# Reading a minibinder interface on a DNA primase/polymerase

The target is the N-terminal region of a bifunctional DNA primase/polymerase. Its binding site combines a helical surface with neighboring loops, offering a mix of nonpolar patches, charged side chains and exposed backbone.

Target sequence: MRAHLVTGAEREAAVRHWLLAALPDGERTAAAADWATRGVTVLPCGTLFSAARLPADIVASAAGSADWATIDRYLAASFDGPVFCTGDRGLYVALVPPSAVRTWTVPGVALLGRGSAVTVPAPGLTRDRTARPYWAVPMKSPGVLCLPEDVANIAHRGLRRGLSCG

Starting 85-residue minibinder: PEFLNFKQYPMTEEDIEDYVRFLIRAMDRYEKGEITDGVKEFMVMSLLAQISLEKVKEVAREQGRESGREELVEKLVAFAEEVAA

Predicted starting complex, target first:
Amino acid sequence: MRAHLVTGAEREAAVRHWLLAALPDGERTAAAADWATRGVTVLPCGTLFSAARLPADIVASAAGSADWATIDRYLAASFDGPVFCTGDRGLYVALVPPSAVRTWTVPGVALLGRGSAVTVPAPGLTRDRTARPYWAVPMKSPGVLCLPEDVANIAHRGLRRGLSCG
Amino acid sequence: PEFLNFKQYPMTEEDIEDYVRFLIRAMDRYEKGEITDGVKEFMVMSLLAQISLEKVKEVAREQGRESGREELVEKLVAFAEEVAA
Repeated sequence: MRAHLVTGAEREAAVRHWLLAALPDGERTAAAADWATRGVTVLPCGTLFSAARLPADIVASAAGSADWATIDRYLAASFDGPVFCTGDRGLYVALVPPSAVRTWTVPGVALLGRGSAVTVPAPGLTRDRTARPYWAVPMKSPGVLCLPEDVANIAHRGLRRGLSCG
Repeated sequence: PEFLNFKQYPMTEEDIEDYVRFLIRAMDRYEKGEITDGVKEFMVMSLLAQISLEKVKEVAREQGRESGREELVEKLVAFAEEVAA
């Protein structure tokens, strides 16, 4: 089989289509327009993905640093799946399989499932020094999500180090 | 490619059904000229990295019967078979 060399633009487009598929067909054009004009759109949880909300101070403690670039590198090394940072930089949101809700027991980390929604940055927004949401770890391929155990490990590490360091 | 080299959480039956439904709809968009050959190929490659070809064929054909999209589904299956070969 001849391997097709997929461009970064083609990967981003495929990820865009996958994320928008969380919405009914009639809502996808408006959501794509939100991404184009505002850099974010609201996507429902519980069907294609659920969202684990990691407090930023827990993540910084786990990484051992408050430096944003260092935290992003730590997250990229820790997750194969997508993680975005909120515009107020209060949360890192890891997208996890919807099934994670059935066994979710991670203290300090809210899991948003069916009936909830998240404000998601456009897939091409990586690292932004302004008050805009961005992908600390972009989605590598459509449907590739974080392992719930990786989220749990970071949360536990951050909680332990936060308590120790005050 | 490095973007297909990742750890995967085992997908439930419902996860598989939702992903396959996504790809049937994406195939419809492809037929309408709304996505490119490269985007289609990448989506199918990503599917096959996560779900076996035999499972894809089973689920897609059931969904095709349920939605009256049998012809579209057979195009998806044929392409998935080509990619897997």

The target's helices contribute Ala14, His17, Trp18, Pro98 and Ser99 to the site, while its loops supply Asp80, Leu147 and the stretch from Lys140 to Val144. All structures and outcomes here are computed, not measured, and may be mistaken. Every swap is in the binder, and each mutant is built from, and compared with, the best design so far.

## Phe6Leu

Problem: Can leucine stand in for phenylalanine in the binder's opening loop?

Solution: The swap is a predicted loss and is set aside. Phe6 rests against target Asp80 and Val144, but the mutant cannot be placed reliably on the target, so its contacts offer no explanation.

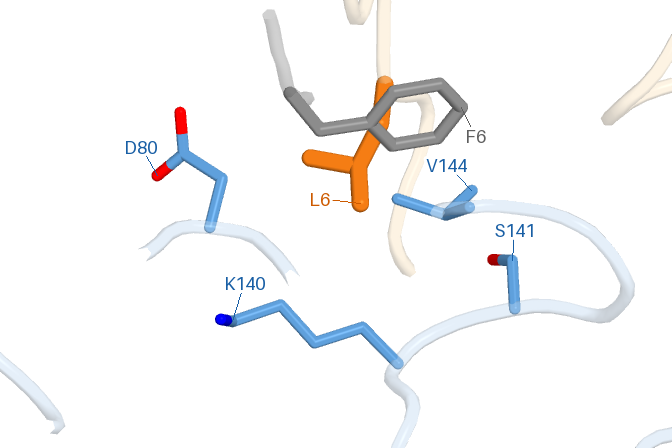
Phe6Leu, with the old side chain gray, the new one orange, and target Asp80, Lys140, Ser141 and Val144 blue. Dashes in these pictures mark polar contacts in a single prediction; the description keeps to bonds found in a majority of the models.

## Leu4Gln/Phe6His

Problem: What happens when two hydrophobic residues in that loop become polar?

Solution: The pair is expected to reduce affinity and is dropped. Leu4 grazes target Ser141, and Phe6 meets target Asp80 and Val144. With both replaced, the modelled binding arrangement is uncertain, and neither swap can be blamed alone.

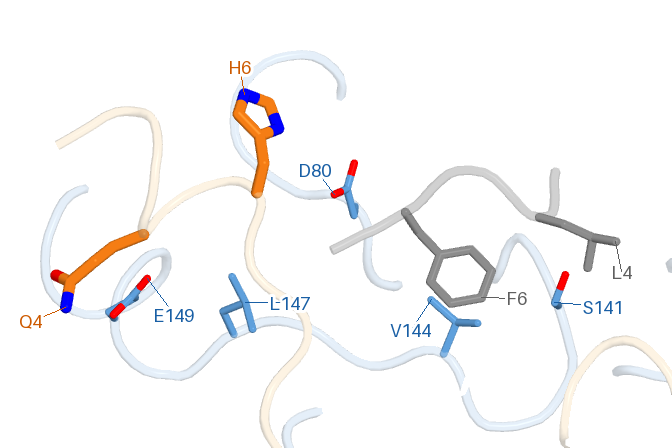
Leu4Gln/Phe6His laid onto the earlier pose, near target Asp80, Ser141 and Val144.

## Phe22Leu

Problem: How does leucine compare with an aromatic ring in the binder's first helix?

Solution: Leucine is computed to be unfavorable, so Phe22 stays. The ring lies against target His17, Trp18 and Ala21, whereas the mutant has no dependable placement. A broad, flat side chain may suit these aromatic neighbors better than a smaller, branched one.

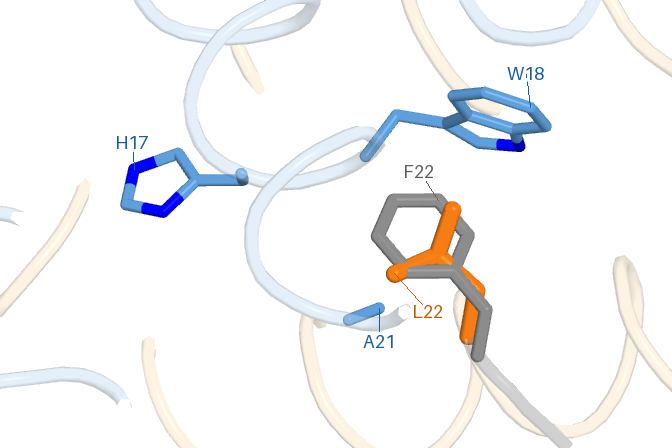
Phe22Leu beside target His17, Trp18 and Ala21.

## Asp15Glu

Problem: Does lengthening an acidic side chain in the first helix by one carbon matter?

Solution: It brings a large predicted gain and is carried forward. Asp15 only brushes target Pro98 and Ser99. Glu15 packs against that proline and hydrogen-bonds to both the backbone and side chain of the serine, probably because the extra carbon puts its carboxylate within reach. Binder Ser46 also gains a hydrogen bond to the backbone of target Pro142.

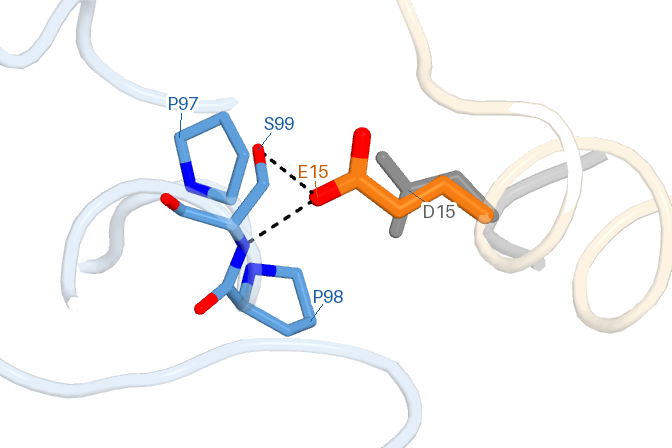
Asp15Glu with target Pro97, Pro98 and Ser99.

## Asp18Ala

Problem: One helical turn along, what follows from trimming aspartate to alanine?

Solution: This swap is expected to enhance affinity and joins Glu15. Both residues make only slight contact with target Thr47 and Leu48, so local contacts do not explain it. Elsewhere, binder Phe6 gains packing with target Lys140, and binder Leu47 with target Pro142. Removing a charge may let the surfaces settle differently.

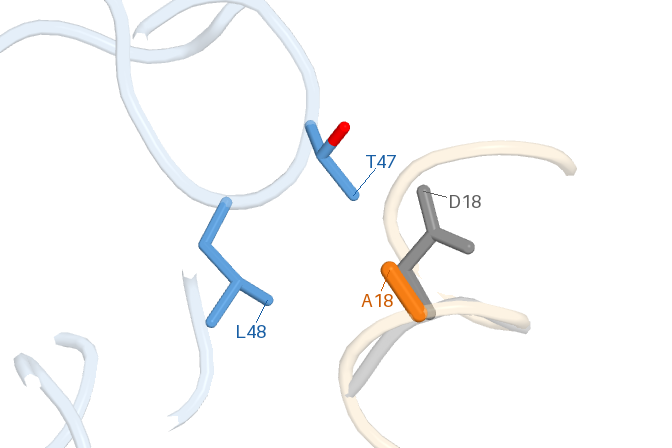
Asp18Ala near target Thr47 and Leu48.

## Glu2Ile

Problem: How does a hydrophobic residue fare in place of an acid near the binder's N-terminus?

Solution: The result is a predicted loss, and Glu2 remains. Glutamate skims target Lys140, while isoleucine finds no lasting partner. Binder Phe3 and Asn5 lose backbone hydrogen bonds to target Ser141 and Lys140, respectively, suggesting that the opening loop shifts.

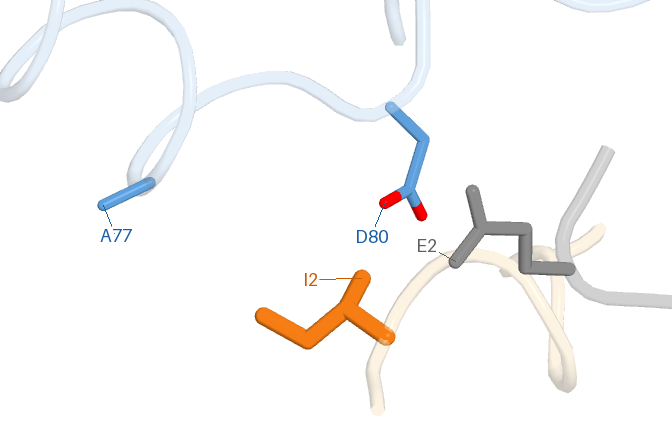
Glu2Ile near target Ala77 and Asp80, with the old binder laid onto the new pose.

## Lys7Asn

Problem: What if the opening loop's long, positive lysine becomes a short, neutral asparagine?

Solution: Affinity is expected to fall sharply, so lysine is retained. Lys7 forms a salt bridge with target Asp150, makes a backbone hydrogen bond to target Asp80, and packs against that residue and target Leu147. Asn7 manages only glancing contacts, and binder Phe3 and Asn5 lose their backbone hydrogen bonds. Both charge and length probably matter beside this acidic patch.

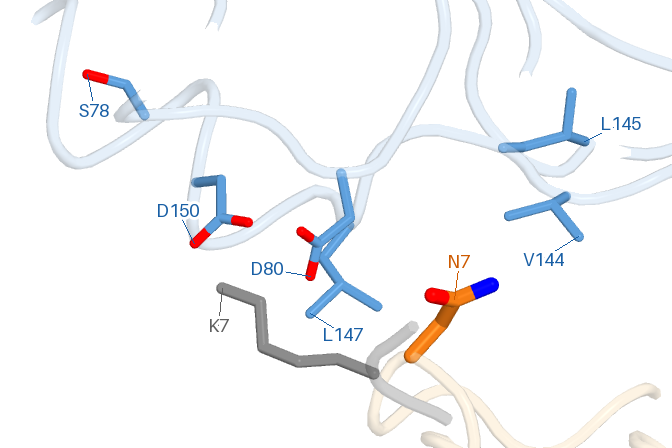
Lys7Asn among target Asp80, Val144, Leu147 and Asp150.

## Glu15Met

Problem: Is methionine, similarly long but nonpolar, an alternative at position 15?

Solution: It is computed to be strongly unfavorable, and Glu15 stays. Methionine lies against target Pro97 and Pro98 but gives up both hydrogen bonds to target Ser99. Taken with the aspartate comparison, this suggests that the position needs both reach and a good hydrogen-bond acceptor.

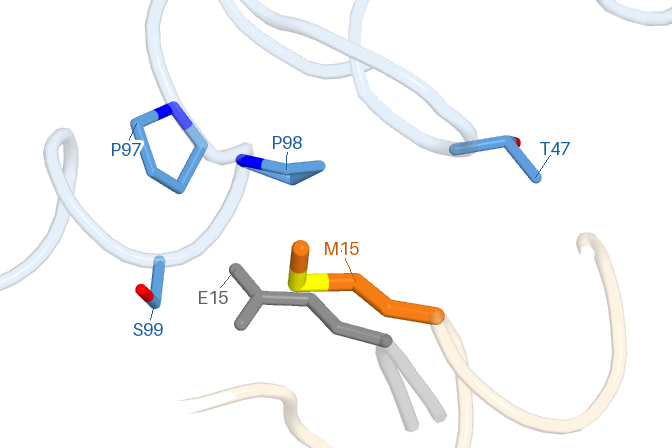
Glu15Met with target Thr47, Pro97, Pro98 and Ser99.

## Pro1Ser/Tyr19Asn

Problem: What comes of pairing an N-terminal serine with a smaller polar residue in the first helix?

Solution: Together they give a predicted gain and enter the best design so far. Tyr19 packs against target Trp18 and Gly143 and hydrogen-bonds to the glycine's backbone. Asn19 instead hydrogen-bonds to the tryptophan, while binder Ser46 gains a bond to target Ser141. Position 1 has no stable target contact either way, which makes Asn19 the likelier contributor, though the pair does not isolate it.

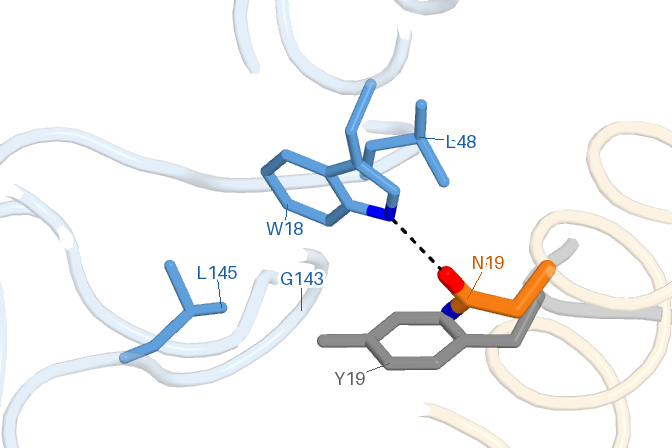
Tyr19Asn beside target Trp18, Leu48, Gly143 and Leu145.

## Val39Arg

Problem: How does the binder's second helix respond when a compact valine becomes arginine?

Solution: Arginine is expected to reduce affinity and is not kept. Val39 sits against target Glu10 and Ala14. Arg39 makes a salt bridge with that glutamate and touches target Ala13 and Ala14, but binder Ile35 loses contact with target His17, and binder Ser46 loses its hydrogen bonds. These losses may outweigh the new charge pair.

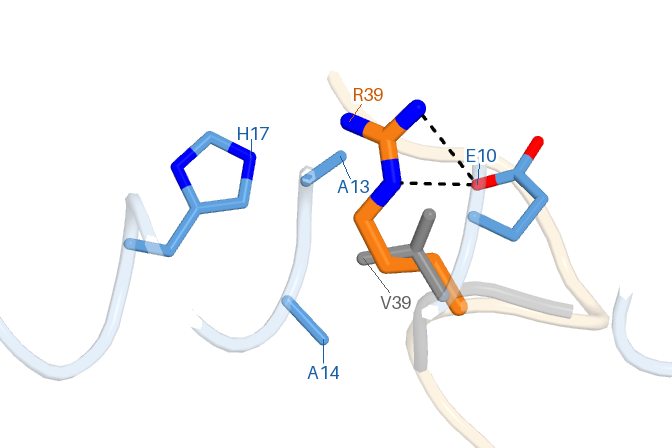
Val39Arg with target Glu10, Ala13, Ala14 and His17.

## Phe6Tyr

Problem: What does adding a hydroxyl to the ring at loop position 6 do?

Solution: Predicted affinity is essentially unchanged, and Phe6 stays. Tyrosine preserves the contact with target Val144 and adds one with target Asp80, but more contact brings no clear advantage here.

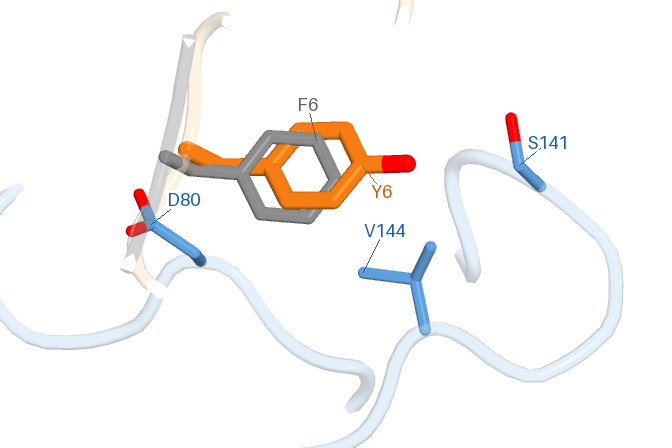
Phe6Tyr near target Asp80, Ser141 and Val144.

## Asn19Gly

Problem: What if position 19 in the first helix has no side chain?

Solution: A predicted loss follows, so Asn19 is retained. Its hydrogen bond to target Trp18 disappears, and glycine holds no steady contact. The missing bond may be responsible, although glycine's flexibility also tends to destabilize helices.

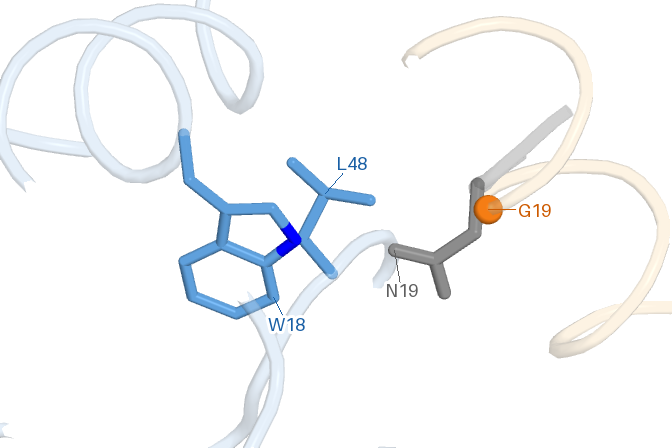
Asn19Gly beside target Trp18 and Leu48.

## Phe6Arg

Problem: Can a flexible, charged side chain replace the ring at loop position 6?

Solution: The swap is computed to be roughly neutral and is not adopted. Phe6 packs against target Val144, whereas arginine merely grazes it and target Asp80. The ring appears dispensable in this design. Leucine's earlier loss came in the starting sequence, so the surrounding residues may matter.

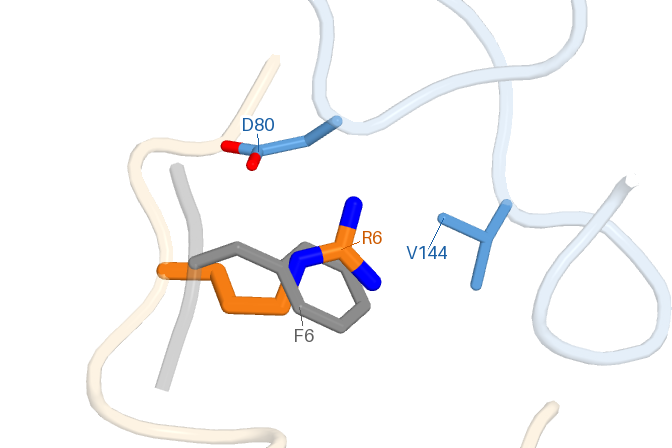
Phe6Arg with target Asp80 and Val144.

## Gln8Ile

Problem: What is the effect of a branched, nonpolar residue at loop position 8?

Solution: No appreciable change is predicted, and Gln8 remains. Both side chains only brush target Leu147, probably too lightly for added hydrophobicity to count.

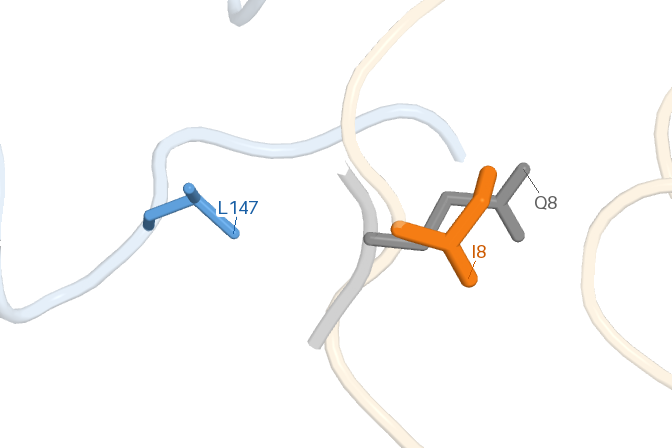
Gln8Ile next to target Leu147.

## Tyr9Val/Phe79Tyr

Problem: What happens when the opening loop loses a ring and the fourth helix gains a hydroxyl?

Solution: Expected affinity holds about level, and neither swap is kept. Tyr9 rests on target Pro97 and Pro148, while valine just skims target Leu147 and Pro148. Position 79 has no persistent target contact in either form. The contacts do not explain why the lost packing costs so little.

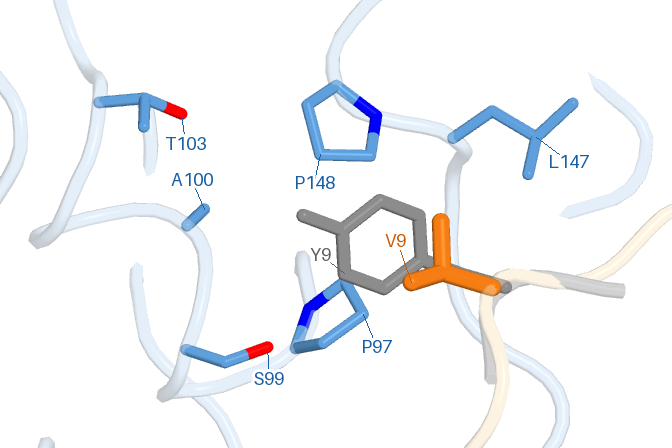
Tyr9Val among target Pro97, Leu147 and Pro148.

## Glu2Pro/Arg29Leu

Problem: How does the binder fare without one charge in its opening loop and another in its first helix?

Solution: The pair is computed to make little difference and is left out. Proline forfeits the salt bridge that Glu2 now makes with target Arg11, while Leu29 touches target His17 as arginine does. The swaps could each be neutral or could offset one another.

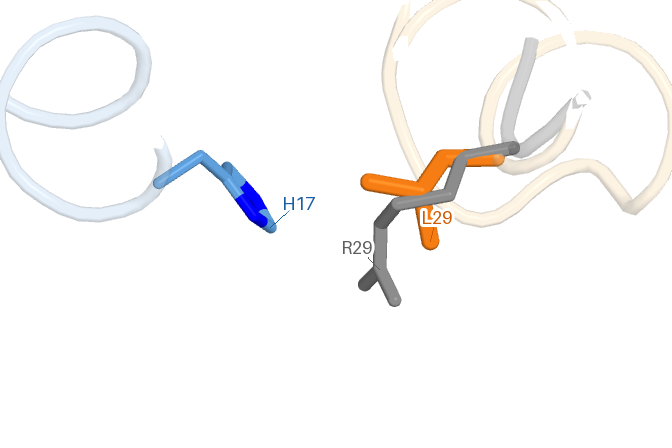
Arg29Leu beside target His17.

## What this target wants from a binder

The best design overall carries Pro1Ser/Asp15Glu/Asp18Ala/Tyr19Asn, a large predicted gain over the start.

Final sequence: SEFLNFKQYPMTEEEIEANVRFLIRAMDRYEKGEITDGVKEFMVMSLLAQISLEKVKEVAREQGRESGREELVEKLVAFAEEVAA

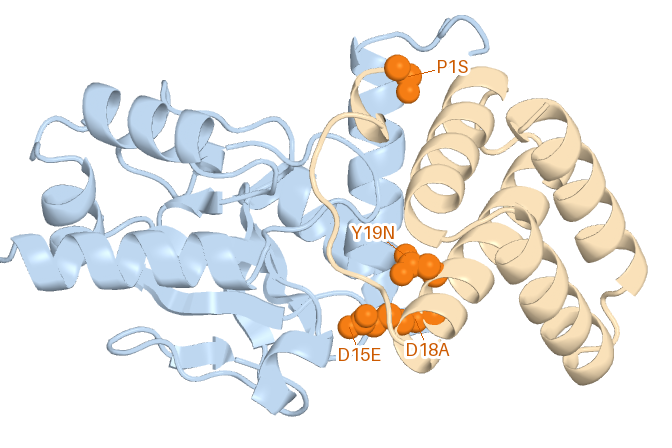
The whole final complex, with the target pale blue, the binder pale orange, and side chains that differ from the start as orange spheres.

In the binder's first helix, the predictions favor glutamate at 15 to reach target Ser99, a small neutral residue at 18, and an aromatic ring at 22 against target His17 and Trp18. Asparagine at 19, introduced alongside Ser1, offers that tryptophan a hydrogen bond.

In the second helix, compact Val39 is preferred to arginine. Binder Phe42 and Met43 supply nonpolar packing, while Ser46 and Gln50 hydrogen-bond to the backbone of target Pro142, though no swap tests these four. In the opening loop, the predictions favor a long, positive Lys7, with more latitude at 8 and mixed tolerance at 6.

They argue against shortening Lys7, Glu15 or Phe22, making position 15 nonpolar, and placing glycine at 19, isoleucine at 2 or leucine at 6. Weigh any added contact, even a salt bridge, against what the rest of the modelled interface gives up.